# Designing a nanobody interface, one replacement at a time

The target is a gamma-butyrobetaine hydroxylase-like N-terminal domain-containing protein from Pseudomonadota.

Target sequence: MSEAPERIAVTNDRSDLRLTFAQGEPLTLSAHRLRAACKCAHCTRARIDNTFPATFEFLSITDVVPQGHFGINIAFSDGHARGIYPWSYLRAIAAA

Starting nanobody, numbered sequentially along the chain: EVQLVESGGGLVQAGGSLRLSCVASGIDIEDDLMAWYRQPPGNERDWVATIFLDFTEYADSVKGRFTVSRDNAKNTLYLQMNSLEPEDTATYYCWDYENDIWGQGTLVTVSS

The predicted pose of the binder on its target:
């Protein structure tokens, strides 16, 4: 079940995404974890080609844009902005 | 030319099933975030279902009855609609996020 959060925020230092729900604990996801989990076509190709970065350092979130009613698009300081994260996927990332 | 074309709509009795298709041309929809929306008569367009890679999400009103899927070999998005209710009557549209393109819609009418 994918429940939309009541509030979506990026921390002042832009290192973390925070999701607050009507019930339950808030989720906090680092920019690094979000970027490492991107499943866009470009990132998928990079993993197949073994060119996907092993680490991301000093990564920050530069923009968060609603995607319909099911998730968000996240842009990062490395210039990557294709990442789309449905609510269910954000929860899966947090649980991993 | 880039376009999405929906088909499969029609008149069906309550409790029945329909499968909608959305065929893409001019773009490859593999891995694209795509969604189905519907516009009931006299109302605003409402979100129905989304597919992104392996992930799917559904509006509460259709959860358990509708299934969105994709056949990459046919460059086609599907919406399987089961246990249809009169409230599902609407024009159904597919949407591709990366290209911000909509189909022309296919009308579904569910009679009681």
């Amino acid at each position: 079940m994918s429940e939309a959060p009541e509030r979506i925020a990026v921390t002042n230092d832009r290192s973390d995404l925070r999701l607050t729900f009507a019930q339950g604990e808030p989720l906090t996801l680092s920019a690094h974890r979000l970027r490492a989990a991107c499943k866009c076509a470009h990132c998928t190709r990079a993993r197949i080609d073994n060119t996907f970065p092993a680490t991301f350092e000093f990564l920050s979130i530069t923009d968060v844009v609603p995607q319909g009613h099911f998730g968000i698009n996240i842009a990062f300081s490395d210039g990557h902005a294709r990442g789309i994260y449905p609510w269910s996927y954000l929860r899966a990332i947090a649980a991993a | 030319e880039v376009q999405l074309v929906e088909s499969g709509g029609g008149l069906v009795q309550a409790g029945g099933s329909l499968r909608l298709s959305c065929v893409a041309s001019g773009i490859d929809i593999e891995d694209d975030l795509m969604a189905w929306y519907r516009q009931p008569p006299g109302n605003e367009r409402d979100w129905v279902a989304t597919i992104f890679l392996d992930f799917t999400e559904y509006a509460d009103s259709v959860k358990g009855r509708f299934t969105v899927s994709r056949d990459n070999a046919k460059n086609t998005l599907y919406l399987q609609m089961n246990s249809l209710e009169p409230e599902d009557t609407a024009t159904y549209y597919c949407w591709d996020y990366e290209n911000d393109i909509w189909g022309q819609g296919t009308l579904v009418t569910v009679s009681s």

Every structure here is a computed model, and every binding outcome is a prediction drawn from those models rather than a measurement.

## 1. L53→Y

Q: Is L53→Y, in the binder's CDR2, likely to strengthen binding?

A: Yes, the predicted gain is large. The starting design has no reliable pose, whereas Y53 rests against target K39 and hydrogen-bonds to target T44. Tyrosine plausibly suits this spot by offering a ring for lysine's long side chain and a hydroxyl for threonine. This candidate becomes the template, the design that subsequent replacements build on.

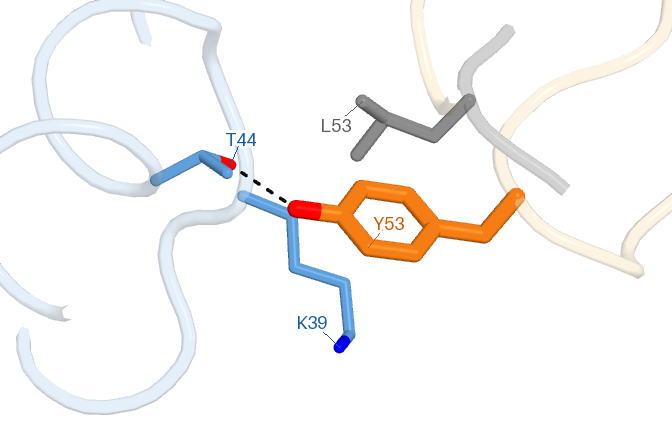
L53→Y beside target K39 and T44, with the old side chain gray, the new one orange and target residues blue. These views use one predicted model apiece and draw its polar contacts as dashes; the text counts only contacts that most of the models share.

## 2. W95→Y

Q: Could W95→Y, in CDR3, give the binder a tighter hold?

A: No, the modelled hold is much looser. W95 lies against target F70, while tyrosine finds no lasting contact. Binder Y97 picks up F70 but loses its hydrogen bond to target N73, and binder L33 and F52 lose some packing. The larger ring may support its neighbours, and W95 stays.

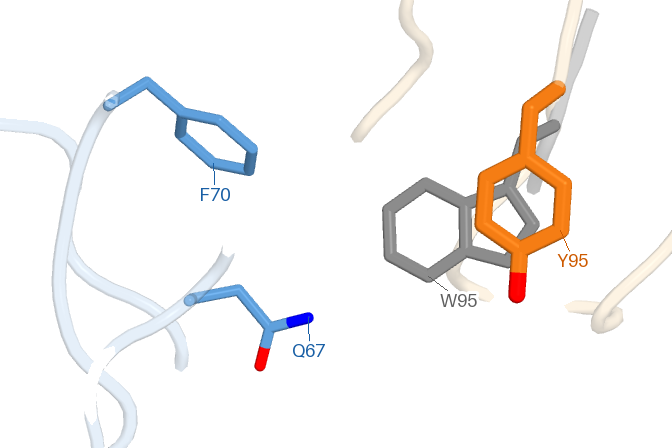
W95→Y with target Q67 and F70.

## 3. Y97→K

Q: Before Y97→K goes on an order sheet, does this CDR3 replacement hurt binding?

A: Yes, predicted binding suffers badly, so the template is unchanged. Lysine still touches target Q67 and I84, but lacks tyrosine's hydrogen bonds to target N73 and the R82 backbone. Binder F52 also loses I84. A flexible, charged chain seems a poor substitute for a ring against these strands.

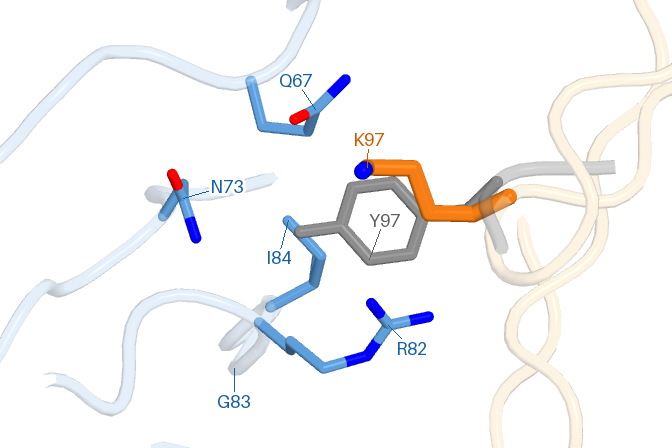
Y97→K among target Q67, N73, R82, G83 and I84.

## 4. F52→L

Q: F52→L in CDR2: good idea or bad idea for binding?

A: Bad idea; computed binding drops sharply. F52 sits among target K39, I84, P86 and Y89. Leucine keeps I84 and P86 and reaches target F70, but the pose moves. Binder E30 and D31 gain contacts around target C40 and A41, while binder L33 and W47 lose packing. The phenyl ring probably helps seat the binder, and it stays.

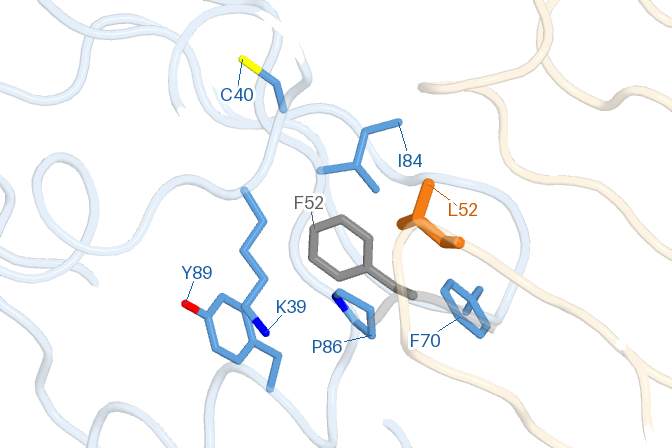
F52→L with target K39, C40, F70, I84, P86 and Y89.

## 5. Y97→W

Q: How does Y97→W, in CDR3, affect complex formation?

A: Complex formation is predicted to be favoured. Tryptophan keeps the contacts with target Q67 and I84 and now lies against N73, though tyrosine's hydrogen bonds to target N73 and the R82 backbone disappear. A broader aromatic face may more than repay that loss. W97 joins the template.

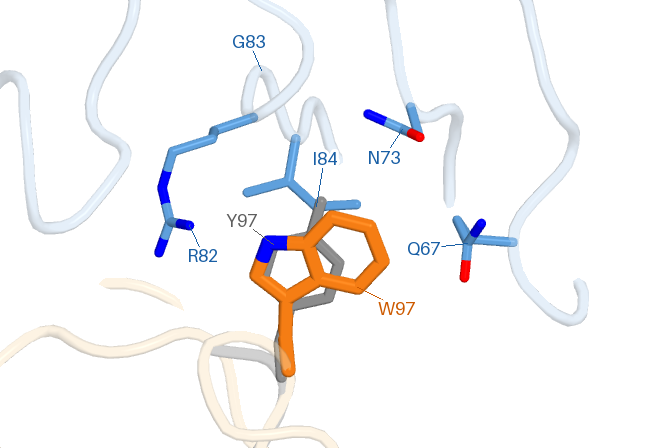
Y97→W among target Q67, N73, R82, G83 and I84.

## 6. E57→W

Q: Is E57→W, in CDR2, likely to strengthen binding?

A: No, it is predicted to weaken it greatly. E57 nestles against target F70, P86 and W87, hydrogen-bonding to the W87 and S88 backbone and the S88 side chain. With tryptophan, no dependable pose emerges. A carboxylate suits the exposed backbone amides at the start of a helix, which probably explains the preference. E57 stays.

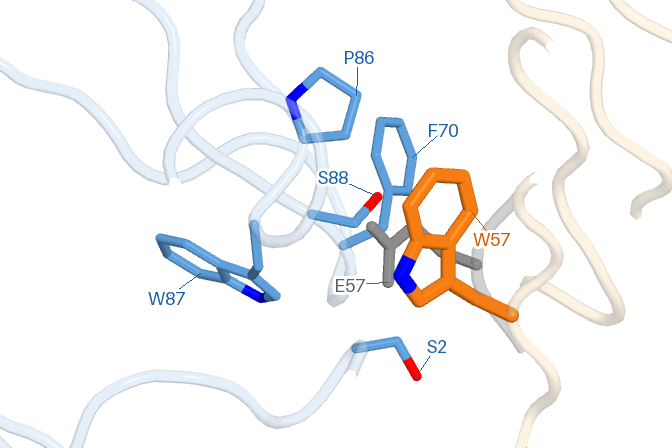
E57→W near target S2, F70, P86, W87 and S88.

## 7. E57→L

Q: Could E57→L, at the same position, tighten the binder's hold?

A: No, a far looser hold is expected, and the template keeps glutamate. Leucine also leaves the binder without a convincing pose. It is much smaller than tryptophan, so the likelier problem for both is the loss of glutamate's hydrogen bonds to target W87 and S88.

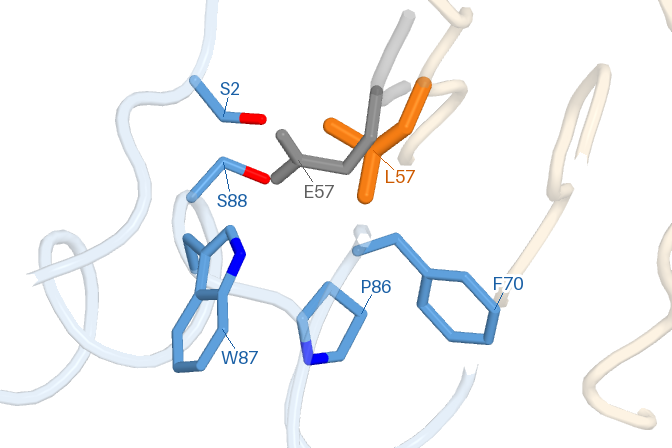
E57→L near target S2, F70, P86, W87 and S88.

## 8. L33→F

Q: Does L33→F, in CDR1, hurt binding to the target?

A: Yes, modelled binding suffers severely. L33 fits against the hydrophobic strand residues F70, I84 and P86 of the target, and the phenylalanine candidate cannot be placed with confidence. The space may be too tight for a rigid ring. L33 stays.

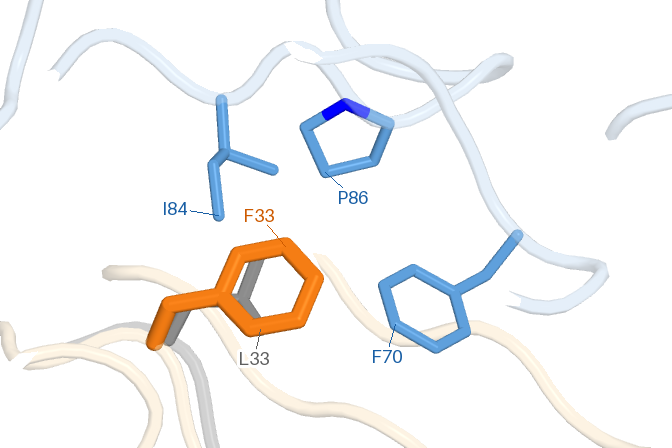
L33→F against target F70, I84 and P86.

## 9. W97→L

Q: How about W97→L in CDR3: good idea or bad?

A: Bad idea; predicted affinity falls steeply, and W97 stays. Tryptophan spans target Q67, N73 and I84, whereas leucine reaches only I84. Binder F52 loses I84, and binder E98 loses both its contact with target A41 and its salt bridge to target R82. Hydrophobicity alone appears insufficient here.

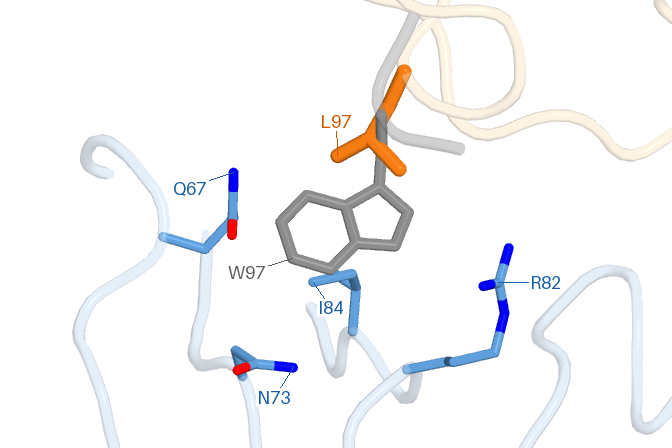
W97→L with target Q67, N73, R82 and I84.

## 10. F52→D

Q: What does F52→D, in CDR2, do to complex formation?

A: Complex formation is predicted to be strongly disfavoured. Phenylalanine's packing with target K39, I84, P86 and Y89 gives way to an uncertain pose. Like leucine, aspartate removes the ring, and it probably adds the cost of burying a charge. The template keeps F52.

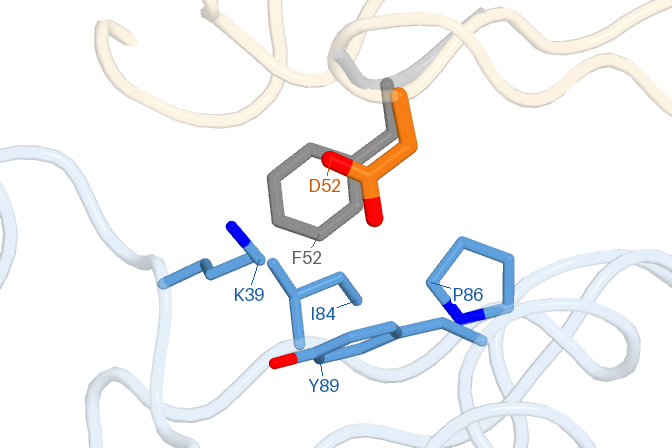
F52→D laid onto the template's pose, with target K39, I84, P86 and Y89.

## 11. D32→L

Q: Is D32→L, in CDR1, likely to strengthen binding?

A: No, it is predicted to be about neutral. D32 only grazes target A41, while leucine settles against it, and binder E57 gains contact with target S2. The extra packing brings no clear benefit, so the template keeps D32.

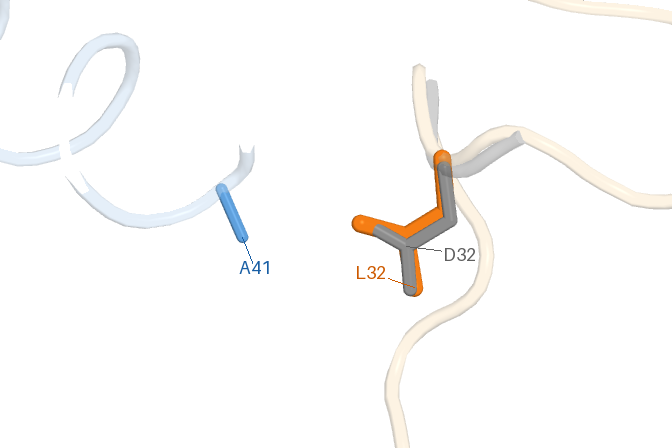
D32→L beside target A41.

## 12. D54→E

Q: Could D54→E, in CDR2, give the binder a tighter hold?

A: Yes, the computed hold is tighter. Neither residue touches the target consistently, but binder Y53 gains a hydrogen bond to the backbone of target K39, and the backbone of binder E98 gains one to target R82. The effect seems indirect, and the contacts do not reveal how it arises. E54 joins the template.

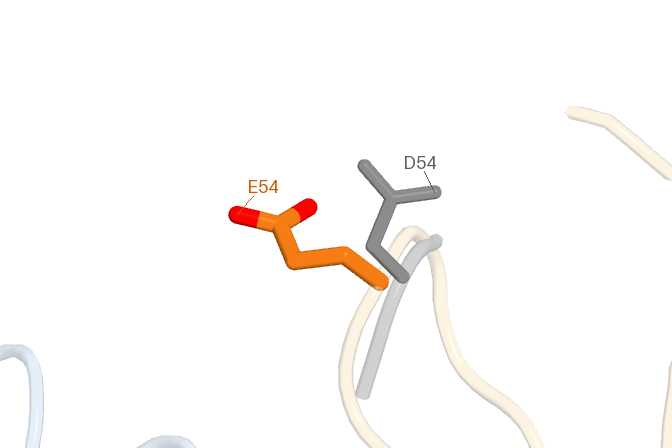
D54→E, with no target residue close enough to be drawn.

## 13. W97→Y

Q: Does W97→Y, restoring the original CDR3 residue, hurt binding?

A: Yes, predicted binding suffers. In the current template, W97 contacts target Q67, N73, R82 and I84 and hydrogen-bonds to the R82 backbone. Tyrosine offers only a hydrogen bond to N73 and packing against I84, and the bonds that arrived with binder E54 vanish. The broader ring again seems the better fit, and W97 stays.

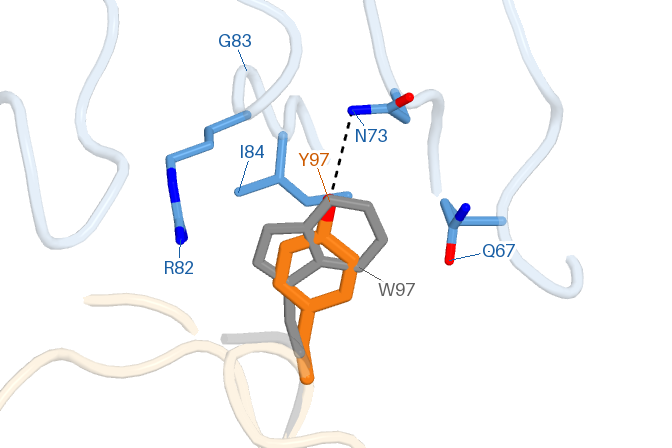
W97→Y among target Q67, N73, R82, G83 and I84.

## 14. F55→W

Q: F55→W in CDR2: good idea or bad idea for binding?

A: Bad idea; expected binding drops a long way, so F55 stays. Phenylalanine rests on the target helix at S88, Y89 and A92. Tryptophan keeps all of these and adds target K39, so the contacts do not explain the loss. The larger ring may fit awkwardly.

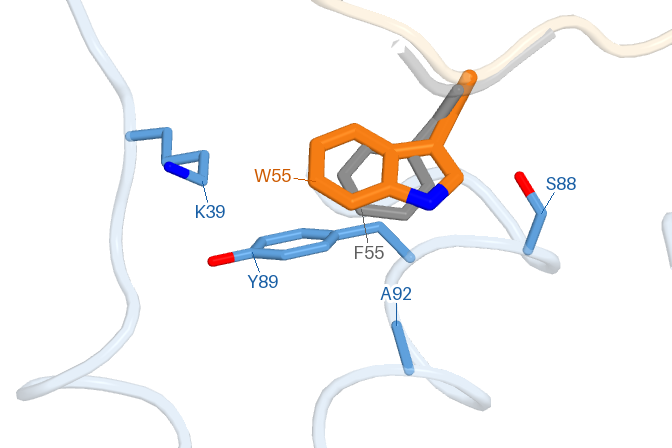
F55→W with target K39, S88, Y89 and A92.

## 15. F55→V

Q: What is the outlook for complex formation with F55→V?

A: It is predicted to be heavily disfavoured, and the template is unchanged. With valine in this CDR2 position, the model finds no trustworthy pose. A short, branched side chain probably cannot cover target S88, Y89 and A92 as phenylalanine does.

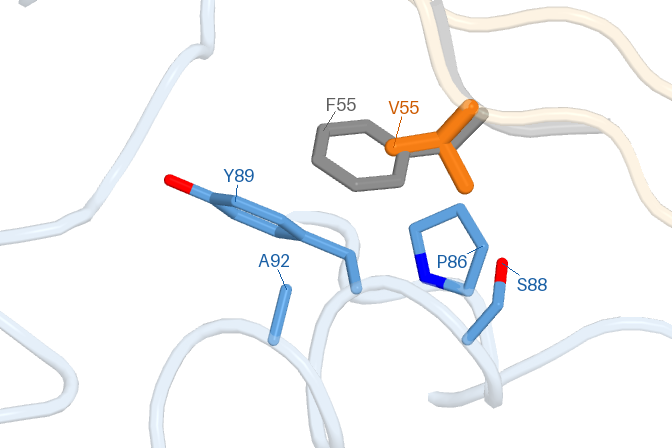
F55→V with target P86, S88, Y89 and A92.

## 16. E98→T

Q: Is E98→T, in CDR3, likely to strengthen binding?

A: No, the prediction is essentially neutral. E98 touches target C40 and A41, hydrogen-bonds to the A41 backbone, and meets target R82 with a salt bridge and a hydrogen bond from its own backbone. Threonine merely brushes A41 and R82. Those polar contacts may barely repay the cost of shedding water. With no gain, the template keeps E98.

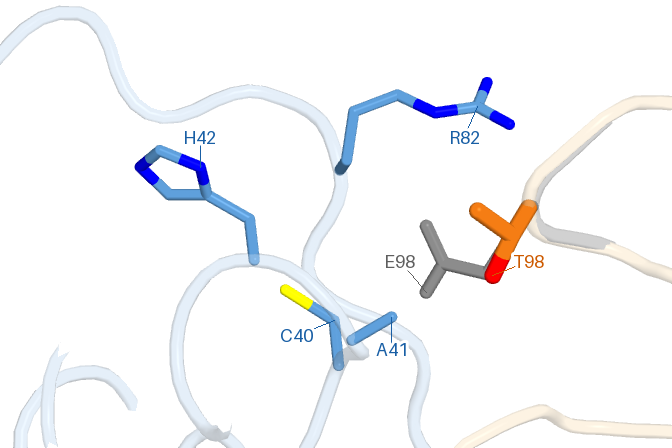
E98→T near target C40, A41, H42 and R82.

## 17. F55→L

Q: Could F55→L, in CDR2, tighten the hold on the target?

A: No, the predicted hold is much looser. Packing against target S88, Y89 and A92 again gives way to an unreliable pose. With tryptophan, valine and leucine all faring poorly, this helix appears to need phenylalanine's particular size and flat shape. F55 stays.

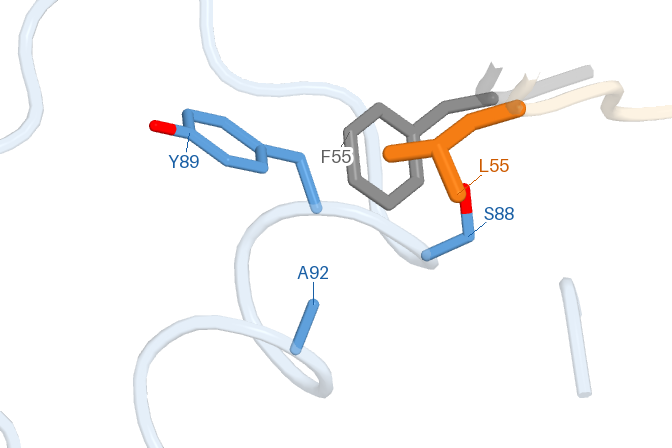
F55→L with target S88, Y89 and A92.

## 18. D31→V

Q: Before D31→V goes on an order sheet, does this CDR1 replacement hurt binding?

A: No, it is predicted to help. D31 touches target A41, while valine reaches both A41 and T44, although binder F52 loses contact with target Y89. A small hydrophobic side chain plausibly suits the methyl groups of alanine and threonine better than a carboxylate does. V31 joins the template.

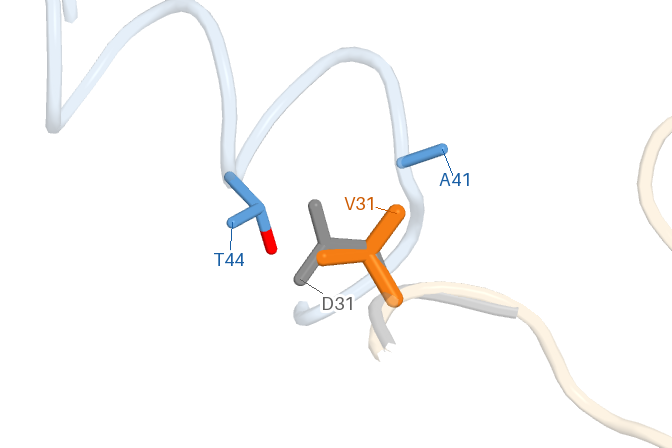
D31→V beside target A41 and T44.

## What this target wants from a binder

The best design overall carries D31→V, L53→Y, D54→E and Y97→W. It has a confidently modelled interface and is predicted to bind far better than the starting nanobody.

Final sequence: EVQLVESGGGLVQAGGSLRLSCVASGIDIEVDLMAWYRQPPGNERDWVATIFYEFTEYADSVKGRFTVSRDNAKNTLYLQMNSLEPEDTATYYCWDWENDIWGQGTLVTVSS

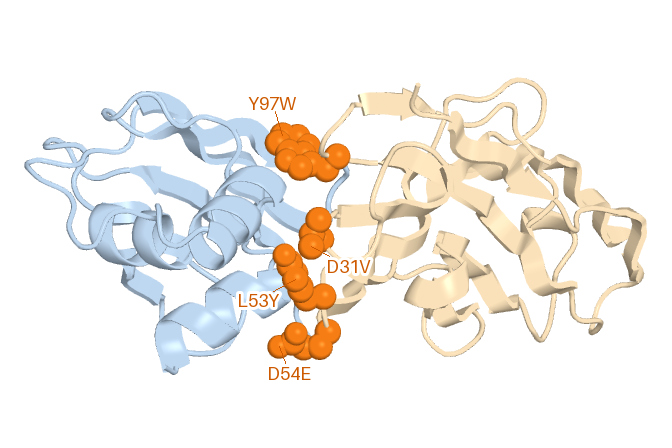
The whole final complex, with the target pale blue, the binder pale orange and side chains that differ from the start as orange spheres.

The predictions favour close hydrophobic packing over target F70, I84 and P86, supplied by binder L33, F52 and W95. Binder W47 and T50 also touch F70, though neither is tested. Around this core, the favoured binder residues are tyrosine at 53 for target K39 and T44, phenylalanine at 55 for the S88–A92 helix, and tryptophan at 97 for Q67, N73, R82 and I84. Glutamate at 57 appears to be the key polar anchor, hydrogen-bonding to target W87 and S88. Valine at binder position 31 helps too, as does glutamate at 54, apparently indirectly.

The predictions argue against removing the binder's rings at 52, 55 or 97, shrinking W95 or W97, enlarging L33 or F55, and making position 57 hydrophobic. Positions 32 and 98 tolerate the replacements tried, even though one gains packing and the other loses a salt bridge. In these models, a side chain's fit to its site is a better guide than how much of the target it touches.